Client: The target is an ArsR/SmtB family transcription factor from Bacillaceae: MYMQIERFNDGAEVLKVLAHPTRIALVNFMIEKGPVNVTTLYEAFGMPQSTISQHLSRLKSVKIVSGTRRGLEIYYEVKDKRVENILNAVVSA

The starting antibody Fv is: VH: EVQLQQSGPELVKPGASVKISCKASGYDFTKHALHWVKQSHGKSLEWVGYTAPKVNFIGYNQKFKSKATLTLDNSSRTAYMELRSLTSEDSAVYYCVRDNIRKGSNYIAYWGQGTTLTVSS VL: DIKMTQSPSSMYASLGERVTITCKASQGINNELSWFQQKPGKSPKTLIYRASYLDDGVPSRFSGSGSGQDYSLTISSLEYEDMGIYYCLQNYDFPLTFGAGTKLELK

Computed backbone of the complex, before any changes:
Amino acid sequence: MYMQIERFNDGAEVLKVLAHPTRIALVNFMIEKGPVNVTTLYEAFGMPQSTISQHLSRLKSVKIVSGTRRGLEIYYEVKDKRVENILNAVVSA
Amino acid sequence: EVQLQQSGPELVKPGASVKISCKASGYDFTKHALHWVKQSHGKSLEWVGYTAPKVNFIGYNQKFKSKATLTLDNSSRTAYMELRSLTSEDSAVYYCVRDNIRKGSNYIAYWGQGTTLTVSS
Amino acid sequence: DIKMTQSPSSMYASLGERVTITCKASQGINNELSWFQQKPGKSPKTLIYRASYLDDGVPSRFSGSGSGQDYSLTISSLEYEDMGIYYCLQNYDFPLTFGAGTKLELK
Repeated sequence: MYMQIERFNDGAEVLKVLAHPTRIALVNFMIEKGPVNVTTLYEAFGMPQSTISQHLSRLKSVKIVSGTRRGLEIYYEVKDKRVENILNAVVSA
Repeated sequence: EVQLQQSGPELVKPGASVKISCKASGYDFTKHALHWVKQSHGKSLEWVGYTAPKVNFIGYNQKFKSKATLTLDNSSRTAYMELRSLTSEDSAVYYCVRDNIRKGSNYIAYWGQGTTLTVSS
Repeated sequence: DIKMTQSPSSMYASLGERVTITCKASQGINNELSWFQQKPGKSPKTLIYRASYLDDGVPSRFSGSGSGQDYSLTISSLEYEDMGIYYCLQNYDFPLTFGAGTKLELK
């Protein structure tokens, strides 16, 4: 039996991307509220649209969230089912 | 129009706590973030944290997380900052500041008049 | 934390002179930079948001420029009322961070 370190690559990248307070807060919000557009996020969090978009891009790049076009807007939601368990383990209630 | 009225100056002893208020008027209190800023020695500015009432989120500068507690009272349109275990290093002018939302940006824009805190024995 | 390095720390200038103050971020901040003016005994007043947009009521002699990490505030023709301390602030990522300030004094 050989341990193949590359089997941990995906998990390591998910953890690296989650290692940011703003990205954790965004993910928690999307878990709780379901699909939301960028405008709702940047206005509600009091952060610039460009800042929210870059965080969403990072979350999307490791497939924690996905965007779906609904009319003229893109709605983001959490797709990685492991992430809720990770956040429950590291975020105090 | 938009106004942020802060509570008056405070003179307190070391080890005590103080609660500074910021009463807002002229806008929908729930639609804008409120920030708190510390100004030391009439110059040095530091962000203490903010409240985002739409998402019920409070963000702290980690430097101040053990010192400050931020709260909101939506019914009175008032924000509060409690500072605890006061030392002379907490002596400063404290501002509440509302954001403004323009062109995809949230920027701090409307400053309260400031609350002077003096911690002395 | 994103460090904001503001220069100069102080300067003297004459009425009518063109004044430039600079602010450098320790990383790119995508133009999420504001400039503030604080006169003695007063609260700060926002001048510029998103690097280059004038906030309401700000005289047109003020302008902001820059991108990435490097930003500037320019006063095209200094007036007596422009004396005070100027600060930059990045609002790209938390914690929000300010420059150390530039004290502008009449020569």

Consultant: None of these binders has been made or assayed, so all structures and binding outcomes here are predictions.

Client: I number each chain sequentially, marking the binder's heavy and light residues H: and L: and leaving target residues unprefixed. What does H:Asp99→Leu/L:Phe94→Met do?

Consultant: It is a predicted loss. L:Met94 keeps the phenylalanine's contact with Met47 and adds Pro48, while H:Leu99, like the aspartate, only grazes Gly46. However, the binder shifts. H:Tyr50 and H:Phe57 gain contacts, but H:Gly104 loses its backbone hydrogen bond with Gln49, and H:Asn106 leaves Gly46 and Met47. Loosening CDR-H3 may outweigh the new packing.

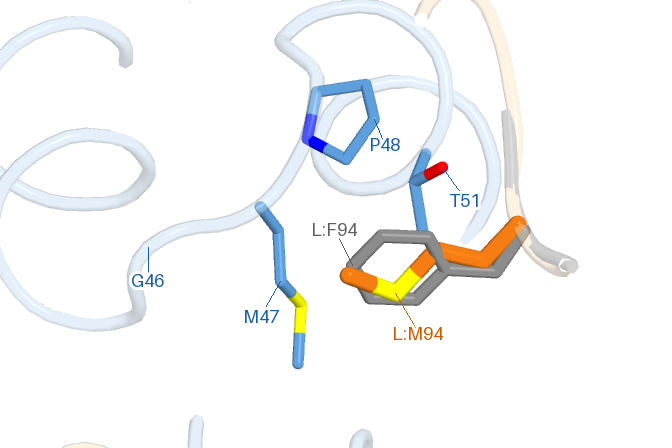
L:Phe94→Met near Met47 and Pro48, with the old binder laid onto the new pose, the old side chain gray, the new one orange and target residues blue. Dashes in these pictures mark polar contacts in a single prediction; a bond that most other predictions lack is treated as absent in the text.

Client: What about H:Phe57→Asp/H:Gly104→Asn?

Consultant: That candidate is predicted to be severely damaging, and it cannot be placed reliably on the target. H:Phe57 lay against helical Ala25, a nonpolar partner ill suited to a charge. The bond from H:Gly104 to Gln49 may need glycine's flexibility. Either substitution could be responsible.

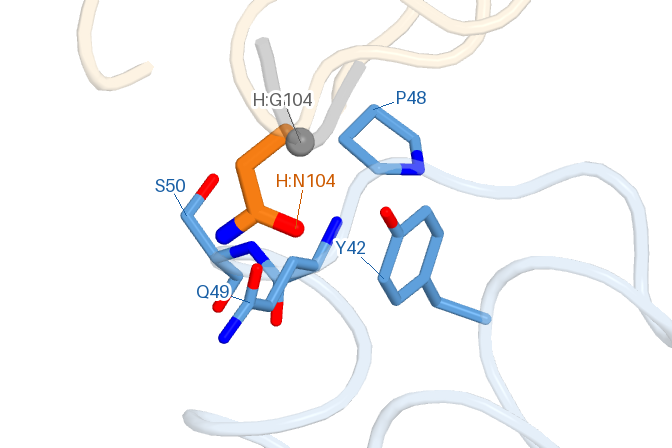
H:Gly104→Asn laid onto the earlier pose, beside Tyr42, Pro48, Gln49 and Ser50.

Client: And H:Tyr50→Gly/L:Tyr92→Phe?

Consultant: A large predicted loss, again without a trustworthy pose. H:Tyr50 rested on Phe45 and hydrogen-bonded to its backbone, and glycine removes that whole side chain. Phenylalanine at L:92 lacks the hydroxyl that bonded to Gln54. Their effects cannot be separated here.

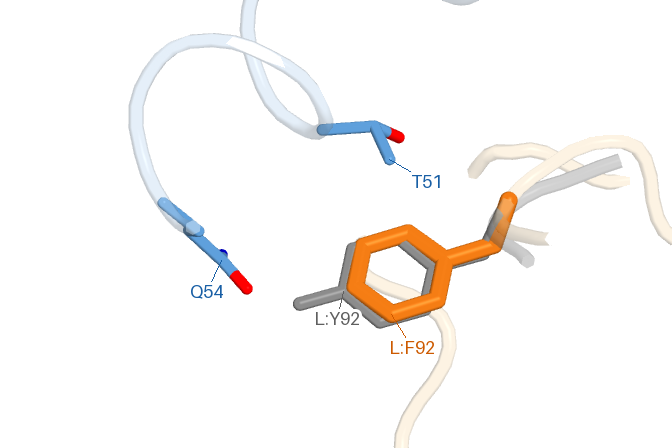
L:Tyr92→Phe beside Thr51 and Gln54.

Client: How does H:Val55→Ile/H:Asn106→Glu fare?

Consultant: It underperforms badly in silico, leaving the binding geometry uncertain. H:Val55 fitted against Phe29, Ala44 and Phe45, where isoleucine may be crowded. H:Asn106 lay along Gly46 and Met47, which offer glutamate no opposite charge.

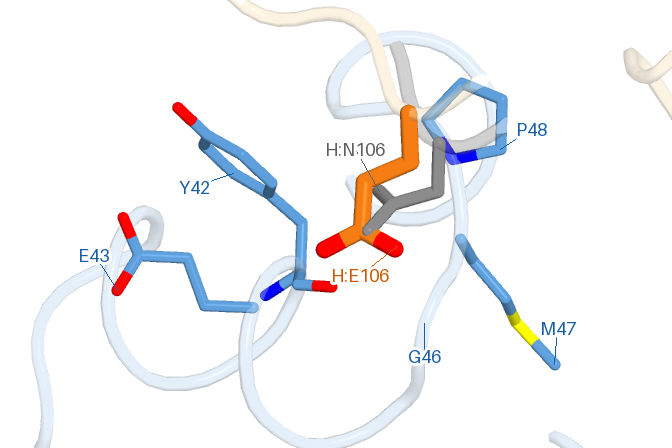
H:Asn106→Glu near Tyr42, Glu43, Gly46 and Met47.

Client: What happens with L:Tyr92→Leu alone?

Consultant: It is predicted to be advantageous and becomes the working design. Leucine keeps the backbone hydrogen bond to Thr51, while giving up tyrosine's packing against Thr51 and Gln54 and its bond to Gln54. Elsewhere, the H:Gly104 backbone gains a bond to Tyr42. The ring's contacts appear dispensable, and removing it may let CDR-H3 settle better.

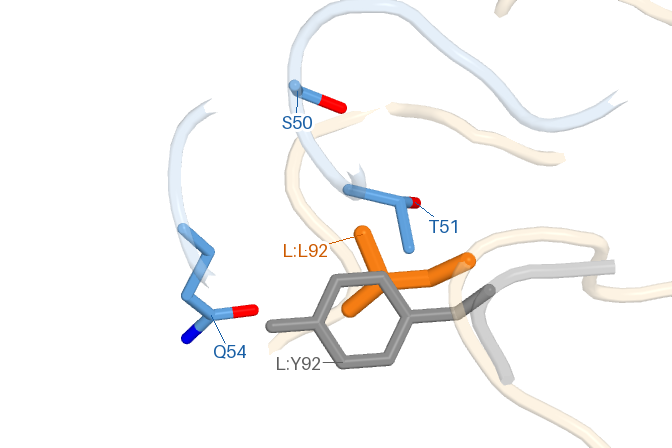
L:Tyr92→Leu beside Ser50, Thr51 and Gln54.

Client: On that background, what of H:Tyr50→Ser/H:Asn106→Asp?

Consultant: The predicted loss is large, and no dependable pose emerges. In the working design, H:Tyr50 bonds to the Phe45 backbone and H:Asn106 to the Met47 backbone. Serine is probably too short to stand in for tyrosine, while aspartate trades asparagine's hydrogen-bond donor for a negative charge.

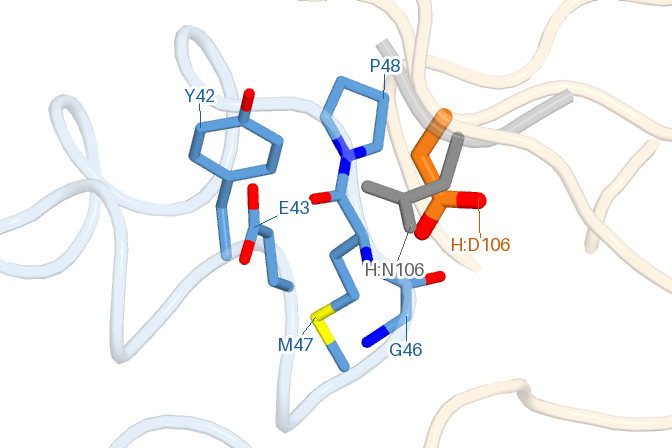
H:Asn106→Asp laid onto the earlier pose, near Glu43, Gly46 and Met47.

Client: And H:Asn106→Tyr/L:Leu92→Lys?

Consultant: This candidate underperforms in silico. H:Tyr106 bonds to the backbone of Gly46 instead of Met47 and reaches Pro48, while the backbone bond from L:92 moves from Thr51 to Ser50. H:Phe57 picks up Phe45, but H:Gly104 loses its bonds to Tyr42 and Gln49, and L:Glu32 leaves Pro48. The new contacts apparently do not compensate.

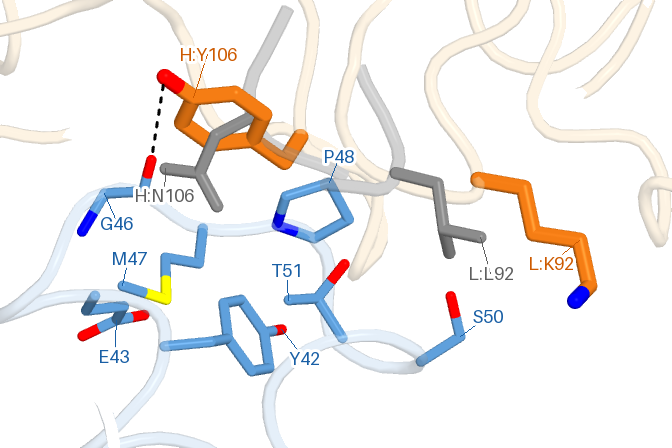
H:Asn106→Tyr/L:Leu92→Lys with Gly46, Met47, Pro48, Ser50 and Thr51.

Client: What does H:Ile101→Arg/H:Asn106→Phe give?

Consultant: A predicted loss. H:Arg101 keeps isoleucine's contact with Tyr42 but not with Glu43. H:Phe106 abandons Gly46 and Met47 for Pro48 and a backbone bond to Tyr42. Despite new light-chain bonds to Ser50 and Thr51, H:Gly104 again loses its bonds and L:Glu32 its Pro48 contact. Both aromatic substitutions at H:106 share this pattern, suggesting that a ring displaces its neighbours, though neither appears alone.

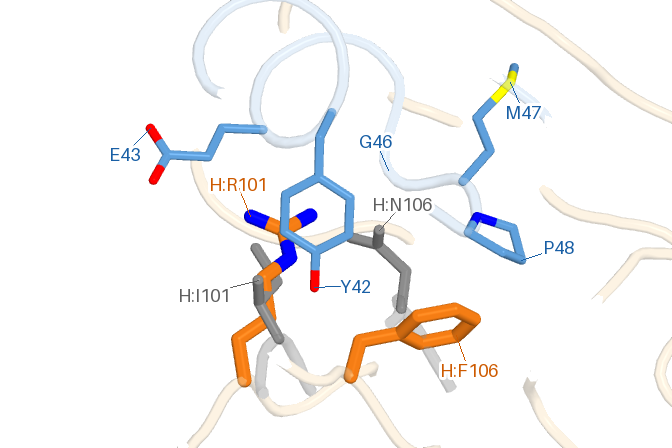
H:Ile101→Arg/H:Asn106→Phe with Tyr42, Glu43, Gly46, Met47 and Pro48.

Client: How about H:Ser105→Thr/H:Asn106→Val?

Consultant: It outperforms the working design in silico, so both substitutions are carried forward with L:Leu92. H:Val106 gives up the hydrogen bond to Met47, but stays against Gly46 and Met47 and adds Tyr42, leaving the H:Gly104 bonds intact. H:Thr105, like the serine, only skims the target. Compact nonpolar packing is a plausible explanation, although threonine could contribute by shaping the loop.

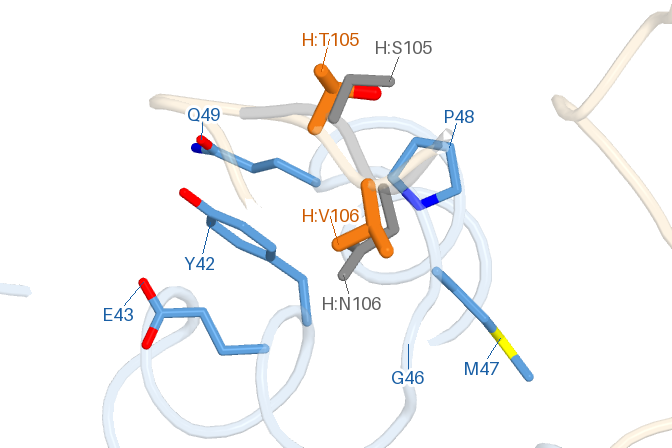
H:Ser105→Thr/H:Asn106→Val with Tyr42, Gly46, Met47, Pro48 and Gln49.

Client: What is the effect of H:Phe57→His?

Consultant: It is predicted to be highly damaging. Phenylalanine covered Pro21 and Ala25, whereas histidine meets Ala25 and Phe45. The binder moves, and H:Gly104 loses its bond to Tyr42. This helical patch seems to prefer a nonpolar ring to a smaller, polar one.

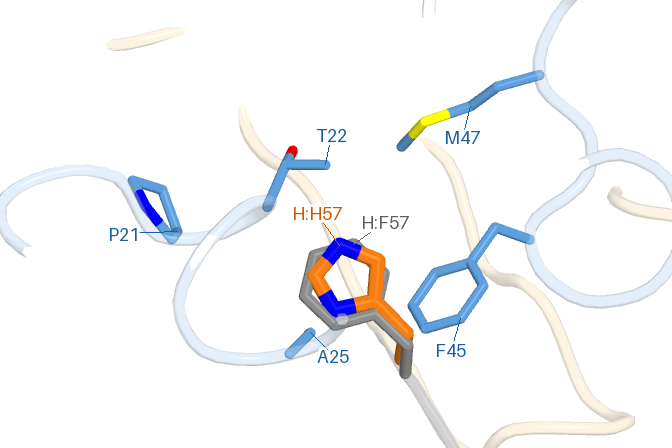
H:Phe57→His near Pro21, Ala25 and Phe45.

Client: And H:Asp99→Tyr?

Consultant: That is a predicted loss. Tyrosine presses against Gly46, which aspartate hardly reached, so the contacts do not explain the result. Since the earlier candidate with leucine here also fell behind, aspartate may help support the loop's shape.

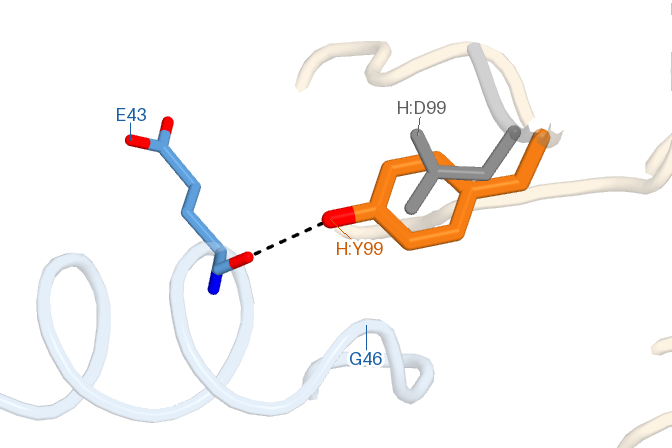
H:Asp99→Tyr beside Glu43 and Gly46.

Client: What about L:Leu92→Ile?

Consultant: It is predicted to be tolerated, with essentially no change, and the working design keeps leucine. Both isomers bond to Thr51 through the backbone, which presumably depends little on where the side chain branches.

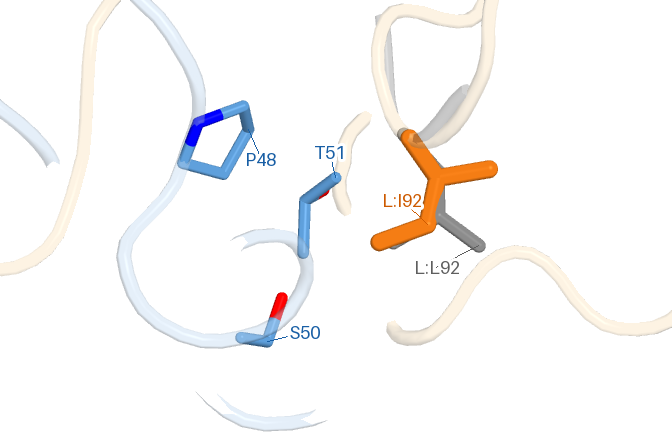
L:Leu92→Ile near Pro48, Ser50 and Thr51.

Client: How does H:Ile101→Arg/L:Leu92→Tyr compare?

Consultant: It underperforms in silico. H:Arg101 retains the Glu43 contact and adds a bond to its backbone, while L:Tyr92 keeps the Thr51 bond and regains Gln54. Extra hydrogen bonds thus do not guarantee a predicted gain. The result fits the earlier preference for leucine over tyrosine, though arginine may share the blame.

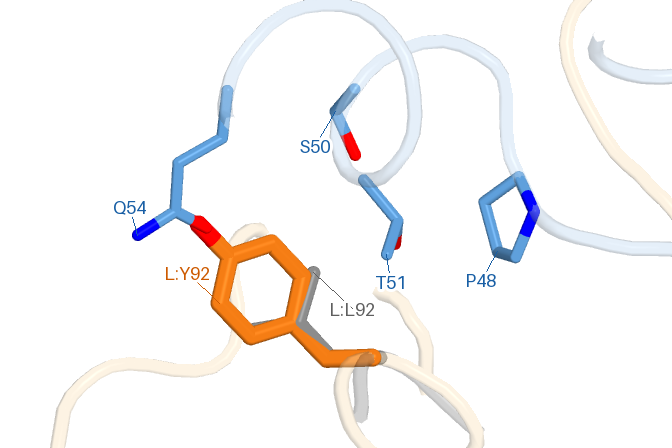
L:Leu92→Tyr near Ser50, Thr51 and Gln54.

Client: What does H:Lys103→Trp do?

Consultant: It brings a large predicted loss. Both side chains merely brush Tyr42, yet the binder changes position. Direct contacts offer no explanation; perhaps the bulky indole alters the conformation of CDR-H3.

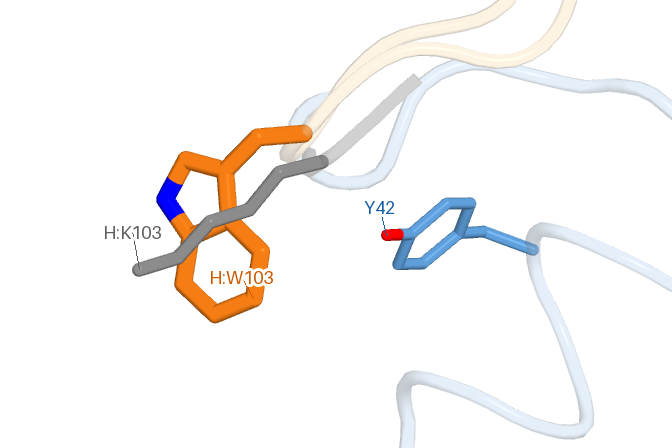
H:Lys103→Trp beside Tyr42.

Client: And L:Glu32→His/L:Leu92→Thr?

Consultant: This pair is predicted to be strongly damaging. L:His32 keeps the Pro48 contact and adds a bond to Ser50, and L:Thr92 preserves the backbone bond to Thr51. However, H:Gly104 loses its bond to Tyr42. That loss or the removed negative charge may matter, but the contacts hardly account for so large an effect.

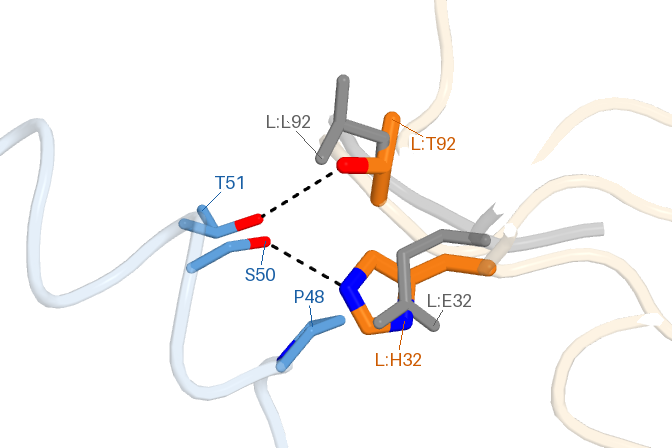
L:Glu32→His/L:Leu92→Thr with Pro48, Ser50 and Thr51.

Client: What happens with H:Tyr50→Leu?

Consultant: It is a predicted loss. Leucine has no hydroxyl to bond to the Phe45 backbone and scarcely reaches that residue. H:Phe57 gains contacts with Thr22 and Met47, apparently too little to replace the polar anchor.

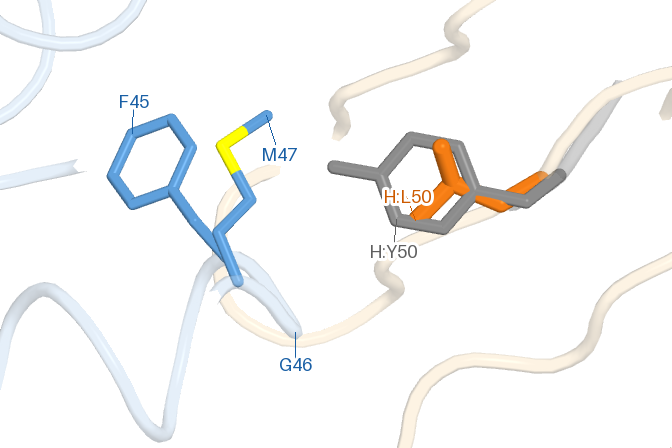
H:Tyr50→Leu near Phe45, Gly46 and Met47.

Client: Which design is best overall?

Consultant: The one carrying H:Ser105→Thr/H:Asn106→Val/L:Tyr92→Leu. It far outperforms the start in silico, and its interface is predicted with moderate confidence. Its sequence is: VH: EVQLQQSGPELVKPGASVKISCKASGYDFTKHALHWVKQSHGKSLEWVGYTAPKVNFIGYNQKFKSKATLTLDNSSRTAYMELRSLTSEDSAVYYCVRDNIRKGTVYIAYWGQGTTLTVSS VL: DIKMTQSPSSMYASLGERVTITCKASQGINNELSWFQQKPGKSPKTLIYRASYLDDGVPSRFSGSGSGQDYSLTISSLEYEDMGIYYCLQNLDFPLTFGAGTKLELK

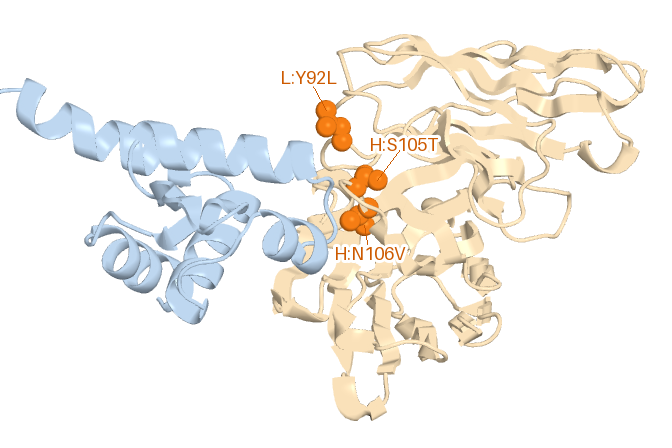
The final complex, with the target pale blue, the binder pale orange and side chains that differ from the start as orange spheres.

Client: So what does this target want from a binder?

Consultant: The predictions favor a close fit around the Gly46–Pro48 loop and its flanking helices, combining nonpolar packing with hydrogen bonds that involve backbone atoms. For packing, they favor a nonpolar ring at H:57 against Pro21 and Ala25, and a compact valine at H:106, alongside H:Thr105, against Tyr42, Gly46 and Met47. The best design also keeps H:Val55 on Phe29, Ala44 and Phe45, H:Ile101 on Glu43, L:Phe94 on Met47 and L:Glu32 on Pro48, though these are only ever varied in pairs.

For hydrogen bonding, they favor tyrosine at H:50 to reach the Phe45 backbone, glycine at H:104 to meet Tyr42 and Gln49, and leucine or isoleucine at L:92, whose backbone holds Thr51.

They argue against polar replacements at H:57, shorter side chains at H:50, and large rings at H:99 or H:103, even though those two positions hardly touch the target. Acidic or aromatic residues at H:106 also look unfavorable, on paired evidence only. Be wary of any added contact that comes at the cost of the H:Gly104 backbone bonds.